Student: The target is a VOC domain-containing protein from Entotheonella: MTVTVHAYISVTDLERGIAFYGQALGLSLRRRLDDDWAELDGASVPIFLLVRDRDPQSAGWTVHLDFLTDDLEASERRAREAGAELVREFQARVWGRMANMMDPFGNPFDLIEMAPGGYDRIQYPKQSG

The starting design is a minibinder of 63 residues: SPAEQMEDLAFYIAHMRTLSGIFSQAEADEFLARVRASPEKSTDRAVELYRELRDEVRRRRAQ

Folding the sequences together gives this model.
């Protein structure tokens, strides 16, 4: 039995969203309906950009995505050239390196260059109790 | 068949709009009912019906 995953990202402007994810991550438009949504190819799962109404009080969810990259500096530079902002860059950790980013629509996402073993290499805090 | 293609597209549209919260489930059911009742069976017609209801729902909520 195989479980399929789709990823959904809210945007406020479909054309700008398509352009950003194309330039930042190399994702390409597969198809769209009007200015309502688009499906992007190029990731390991389907990525959907969904335009929501601009009522902040009724906007419920955003998507937080982690994108694994084999070259953090190049990916970060490409994302910034496409209009992303660097929110925070962490020093290398035993599990890898990460940059917290913000896309031009206010959606946070992360770029991660994982070390072998990934998160299993994190030492848990000692619990004296 | 054209009718099957129309219905397949209509279910996909209803899913996308319900998932995003743009349609309530009742509004998605209304859309699918219009698709099923349509004498014209084409994917172009499904999109036309979607656009009509989409605009109608937006007007209802603005009042």
């Amino acid at each position: 039995m195989t479980v399929t995953v789709h990823a959904y990202i809210s945007v406020t402007d479909l054309e700008r969203g398509i352009a950003f994810y194309g330039q930042a991550l190399g994702l390409s438009l597969r198809r769209r309906l009007d200015d309502d949504w688009a499906e992007l190819d190029g990731a390991s799962v389907p990525i959907f950009l969904l335009v929501r109404d601009r009522d902040p009080q009724s906007a419920g969810w955003t998507v937080h995505l982690d994108f694994l990259t084999d070259d953090l500096e190049a990916s970060e530079r490409r994302a910034r050239e496409a209009g992303a902002e660097l929110v925070r860059e962490f020093q290398a950790r035993v599990w890898g390196r990460m940059a917290n980013m913000m896309d031009p629509f206010g959606n946070p996402f992360d770029l991660i260059e994982m070390a072998p073993g990934g998160y299993d290499r994190i030492q848990y805090p000692k619990q004296s109790g | 068949s054209p009718a099957e293609q129309m219905e397949d597209l209509a279910f996909y549209i209803a899913h996308m709009r319900t998932l995003s919260g743009i349609f309530s489930q009742a509004e998605a059911d209304e859309f699918l009912a219009r698709v099923r009742a349509s004498p014209e069976k084409s994917t172009d017609r499904a999109v036309e019906l979607y656009r009509e209801l989409r605009d109608e729902v937006r007007r209802r909520r603005a009042q």

How does it sit on the target?

Tutor: It has three helices, but no reliable placement against the target. All structures and outcomes here are computed predictions, and none is confirmed by experiment.

Student: The first step swaps binder residues M16→W and L19→S in helix 1, I22→F in the following loop, and R51→Y in helix 3. What happens?

Tutor: It underperforms the start in silico. Three aromatic rings arrive and a leucine turns polar, but neither design docks convincingly, so contacts cannot explain the result.

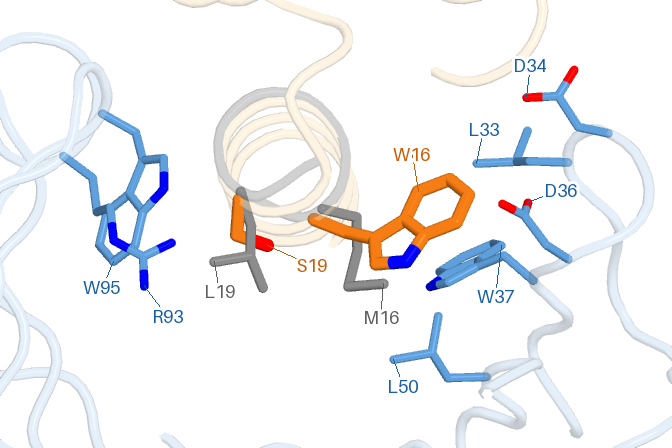
M16→W and L19→S near target W37, L50 and W95, with the old binder overlaid on the new pose, old side chains gray, new ones orange and target residues blue. These views use one predicted model apiece and draw its polar contacts as dashes; some don't hold up in repeat predictions, and the text doesn't count them.

Student: What about R54→K in helix 3?

Tutor: Predicted affinity is lower. Lysine keeps the charge but loses arginine's broad hydrogen-bonding tip. With the pose still uncertain, the cause is open.

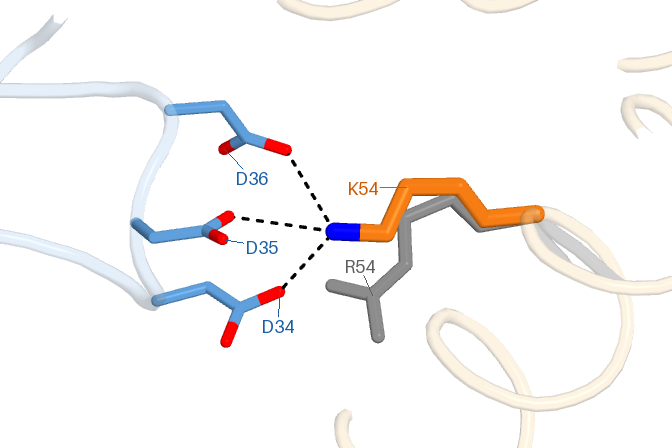
R54→K near target D34, D35 and D36, with the old binder overlaid on the new pose.

Student: And R51→K, a turn earlier?

Tutor: It is predicted to be tolerated, with about no change. The charge is conserved, the placement remains unsettled, and the start stays the running best.

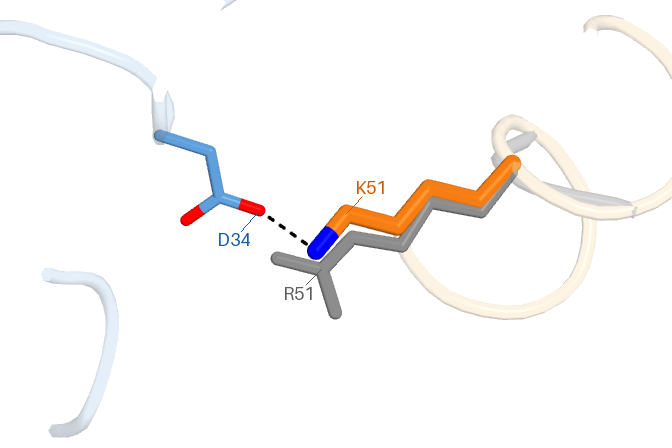
R51→K near target D34, with the old binder overlaid on the new pose.

Student: How does L19→A with R51→F fare?

Tutor: The pair is predicted to weaken binding. One swap trims a hydrophobic side chain and the other removes a charge, but there are no dependable contacts to interpret.

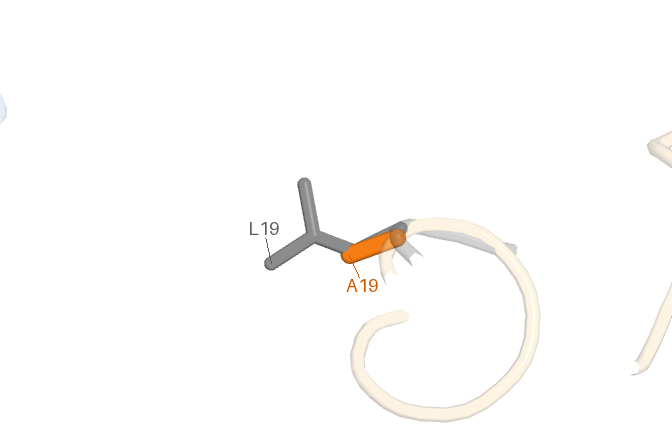
L19→A, with the old binder overlaid on the new pose and no target residue close enough to draw.

Student: What does H15→R in helix 1 do?

Tutor: It is predicted to strengthen binding greatly, and becomes the running best. The binder now has a well-defined pose, with R15 forming salt bridges to target D66 and D110 and a hydrogen bond to target Y119. Arginine is longer than histidine and reliably positive, which probably lets it anchor the helix on this acidic pair.

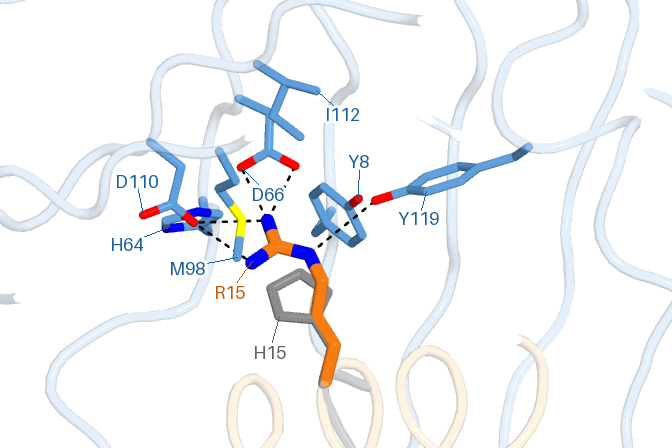
H15→R among target D66, D110 and Y119, with the old binder overlaid on the new pose.

Student: Next come F11→D and L19→Y in helix 1, with Y50→F and R61→H in helix 3.

Tutor: Predicted affinity is far lower, and the pose becomes uncertain. F11 rested on target R93 and W95, L19 nestled among target Y8, L50, W61 and H64, and Y50 hydrogen-bonded to target D36, while R61 had no lasting partner. Lost packing at 11, crowding at 19 or the missing hydroxyl at 50 could each contribute.

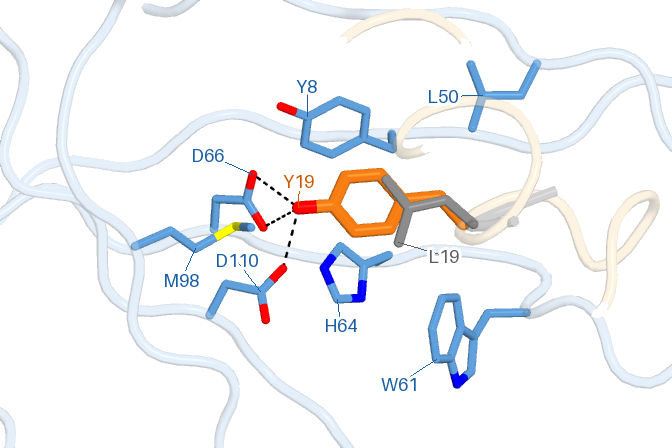
L19→Y among target Y8, L50, W61 and H64.

Student: And D8→Y in helix 1?

Tutor: It underperforms badly in silico. The tyrosine keeps the aspartate's contact with target V94 and adds packing and a hydrogen bond with target R121, while binder R17 gains a salt bridge to target D36. However, binder L19 loses its backbone hydrogen bond to target W61, and binder I22 leaves target R52. Those losses may outweigh the gains, though the contacts hardly explain so large a drop.

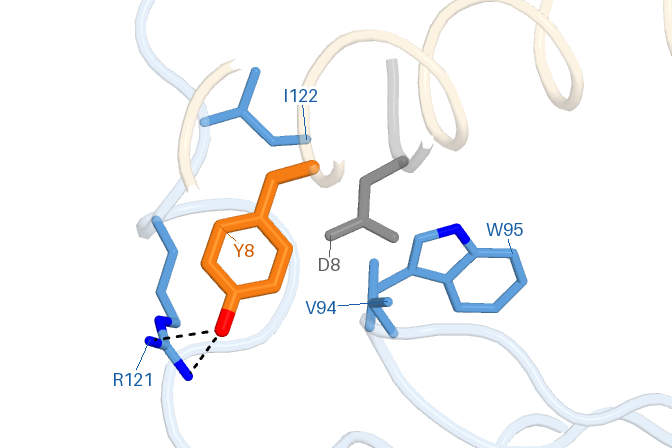
D8→Y beside target V94, W95, R121 and I122.

Student: What about Y12→R and L19→S in helix 1, plus D44→N and R51→M in helix 3?

Tutor: The step is predicted to be very damaging, leaving no trustworthy pose. Y12 lay against target W37, W95, Y119, I122 and Y124 and hydrogen-bonded to target E39, and arginine may suit that largely aromatic patch poorly. Serine also removes L19's bulk, and methionine cannot replace R51's salt bridge to target D34. D44 only grazed target P125.

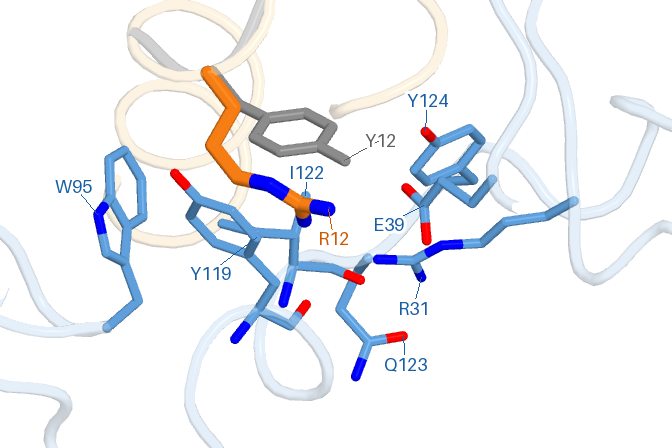
Y12→R near target E39, W95, Y119 and Y124, with the variant overlaid on the earlier pose.

Student: How about R15→N with R51→Y?

Tutor: Predicted binding weakens sharply, and the placement is again unreliable. Neutral side chains cannot make R15's salt bridges to target D66 and D110, or R51's to target D34. Either loss could matter.

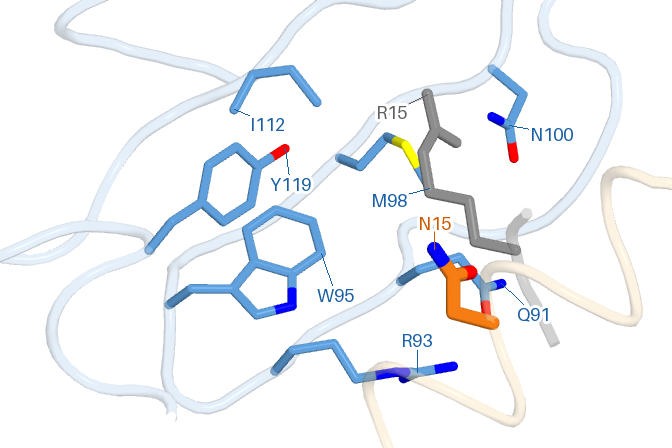
R15→N near target W95, M98 and Y119.

Student: And Y12→K alone?

Tutor: Predicted affinity is much lower. Lysine still touches target W37, Y119 and Y124, hydrogen-bonding to the last, but loses target W95, I122 and the bond to E39. It also puts a positive charge near target R31, and binder L19 loses its backbone bond to target W61. Repulsion and the missing ring probably both contribute.

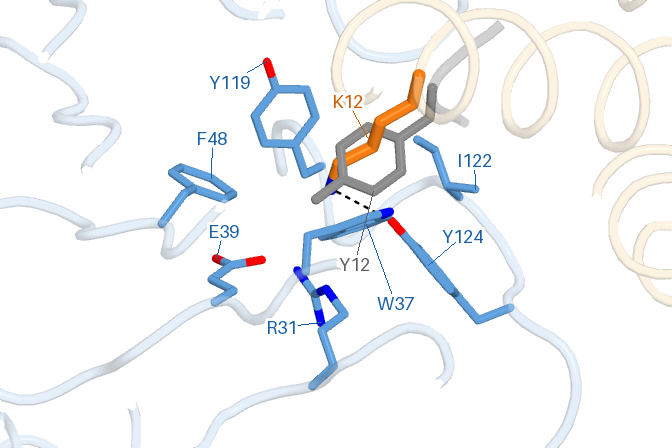
Y12→K among target R31, W37, Y119 and Y124.

Student: What happens with F11→A and R17→A, both in helix 1?

Tutor: The pair outperforms the running best in silico, and both swaps carry forward. A11 trades the ring's packing against target R93 and W95 for contact with target V94 and a backbone hydrogen bond to target W95. A17 keeps target W37 but gives up arginine's contacts with target D36. Binder L9 gains target Y124, binder Y12 exchanges target W37 for F48, and binder L19 loses target L50. Smaller side chains may let the helix seat better, though neither swap can be credited alone.

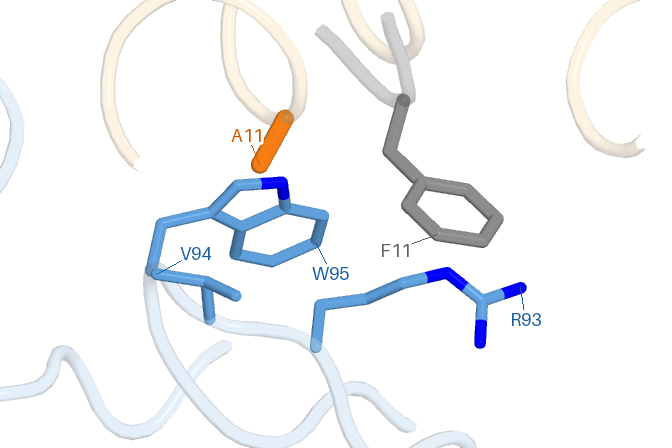
F11→A beside target R93, V94 and W95.

Student: What about R54→N?

Tutor: It is predicted to be highly damaging. R54 formed salt bridges with target D34 and D36, whereas asparagine just brushes D36. Binder A11 also loses its backbone bond to target W95. This site probably rewards arginine's reach and shape as well as its charge, since lysine also underperformed, albeit before there was a clear pose.

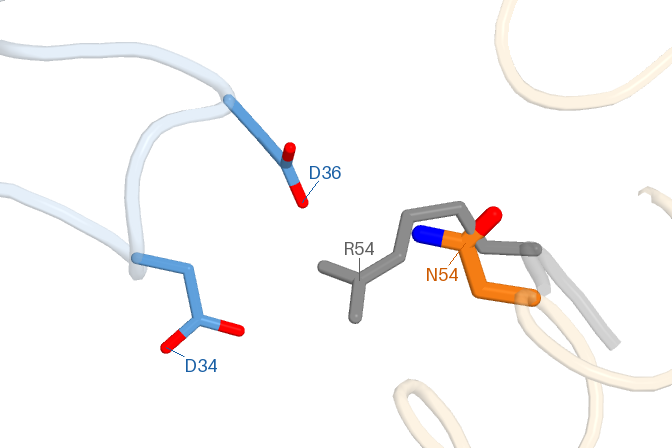
R54→N beside target D34 and D36.

Student: And D44→E with Y50→E?

Tutor: That underperforms severely in silico, with no settled pose. D44 touched target P125, while Y50 lay against target L33 and W37 and hydrogen-bonded to target D36. Replacing that ring with a negative charge near an aspartate seems the likelier cause, but the swaps are not separated.

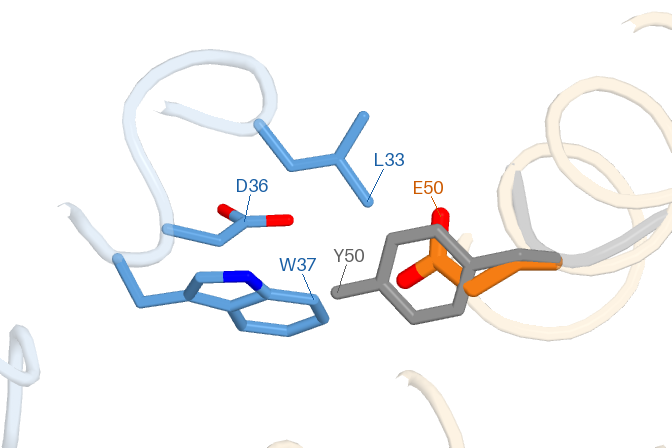
Y50→E near target L33, D36 and W37, with the variant overlaid on the earlier pose.

Student: The next step combines Y12→V, L19→M and R51→Y with Q25→Y in helix 2.

Tutor: Predicted affinity falls steeply, and the docking becomes doubtful. Valine is probably too small to span Y12's partners, target F48, Y119, I122 and Y124, and cannot keep its hydrogen bond to target E39. The step also reshapes the side chain facing target Y8 and H64 and removes the charge paired with target D34. Q25 only skimmed target R93.

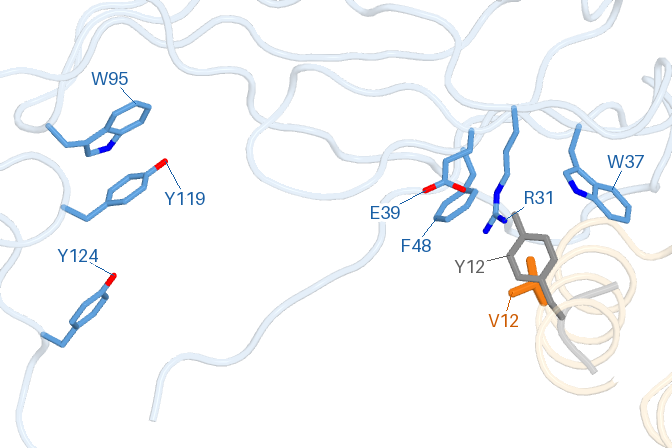
Y12→V among target E39, F48, Y119 and Y124.

Student: What about P2→S and D8→Y in helix 1, Q25→W in helix 2, and L53→F in helix 3?

Tutor: Together they are predicted to be advantageous, and all four join the running best. Binder Y8 gives up the aspartate's salt bridge to target R121, but lies against target V94, W95, G118, R121 and I122 and hydrogen-bonds to the G118 backbone. W25 reaches target V87, R88 and N100, and binder D29 gains a salt bridge to target R93. Positions 2 and 53 have no stable contacts before or after. The added aromatic packing plausibly helps, but D8→Y alone fared badly earlier, so its value seems to depend on the surrounding swaps.

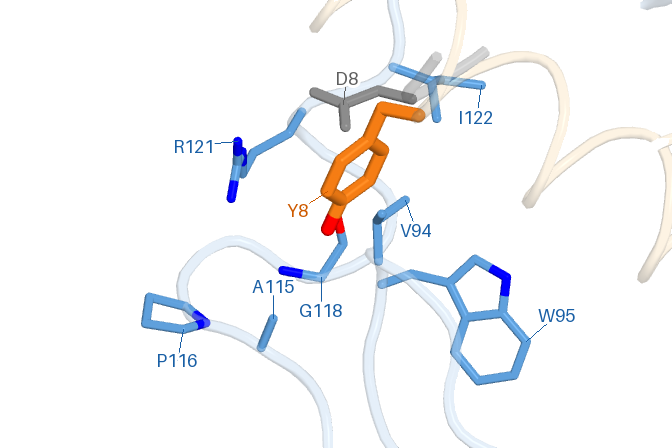
D8→Y among target V94, W95, G118, R121 and I122.

Student: Then binder Y8→F with R15→M?

Tutor: This is predicted to weaken binding greatly. F8 loses the hydrogen bond to target G118 and retains only target V94 and R121. M15 touches target W95 and Y119 but forms no salt bridges to target D66 and D110. Hydrophobic contact apparently cannot replace these polar links.

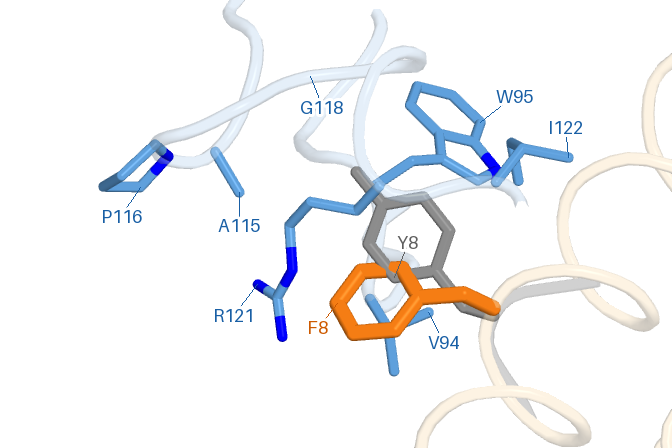
Y8→F near target V94, G118 and R121.

Student: How do I13→Q and L19→I in helix 1, L32→M in helix 2, and Y50→T fare?

Tutor: They underperform by a wide margin in silico, and the pose is unresolved. I13 and Y50 both covered target L33 and W37, which the polar replacements probably do less well. Isoleucine's earlier branching may also fit poorly among target Y8, W61 and H64. L32 scarcely met target R93.

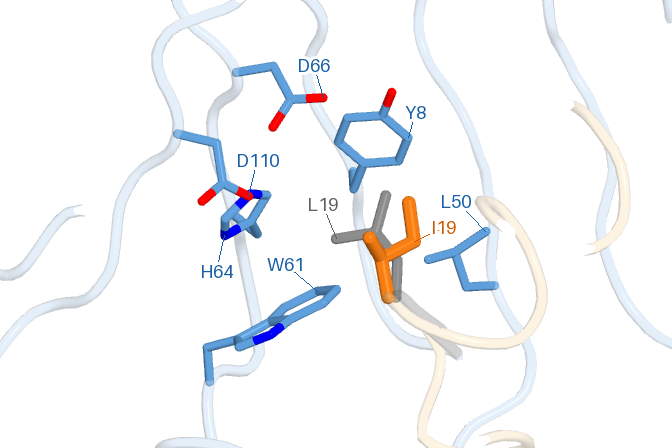
L19→I near target Y8, W61 and H64, with the variant overlaid on the earlier pose.

Student: And R15→Q, with V47→P in helix 3?

Tutor: Predicted affinity is far lower. Q15 loses the salt bridges to target D66 and D110 and finds no steady partner. V47 sat against target L33 and P125, whereas proline only grazes L33 and may distort the helix. Both swaps could contribute.

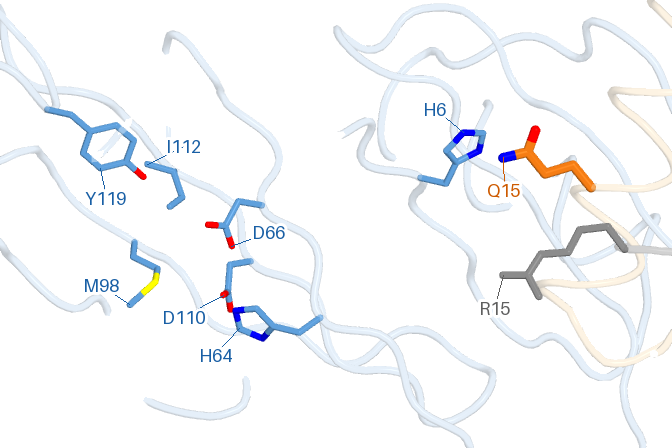
R15→Q near target D66, M98 and D110.

Student: Which design is best overall?

Tutor: The one carrying P2→S, D8→Y, F11→A, H15→R, R17→A, Q25→W and L53→F. It far outperforms the start in silico and has a confidently predicted interface.

Its sequence is: SSAEQMEYLAAYIARMATLSGIFSWAEADEFLARVRASPEKSTDRAVELYREFRDEVRRRRAQ

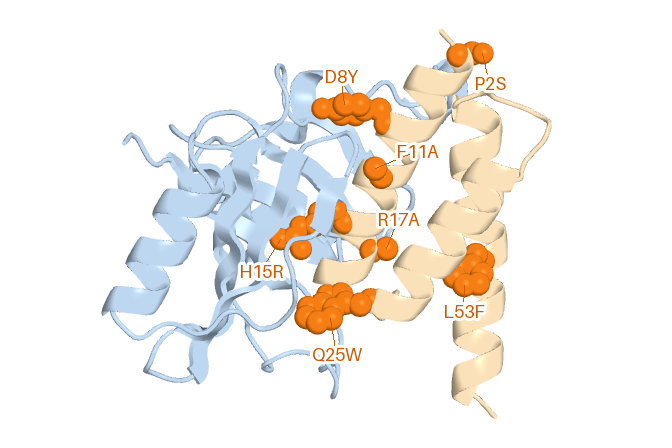
The final complex, with the target pale blue, the binder pale orange and side chains that differ from the start as orange spheres.

Student: So what does this target want from a binder?

Tutor: The predictions favor arginines facing two acidic patches: binder R15 at target D66 and D110, and binder R54, supported by R51 and R58, at target D34 and D36. Single swaps back both R15 and R54.

They also favor a hydrophobic face, with binder Y12 against target F48, Y119 and I122, binder M16 and L19 around target Y8, and binder I13 and Y50 over target L33 and W37. As groups of swaps, they favor alanines at 11 and 17, and the set that includes tyrosine at 8 and tryptophan at 25.

They disfavor a positive charge at 12 and neutral side chains at 15 or 54. On the weaker evidence of combined swaps, they also argue against replacing L19 or Y50, or putting proline into helix 3.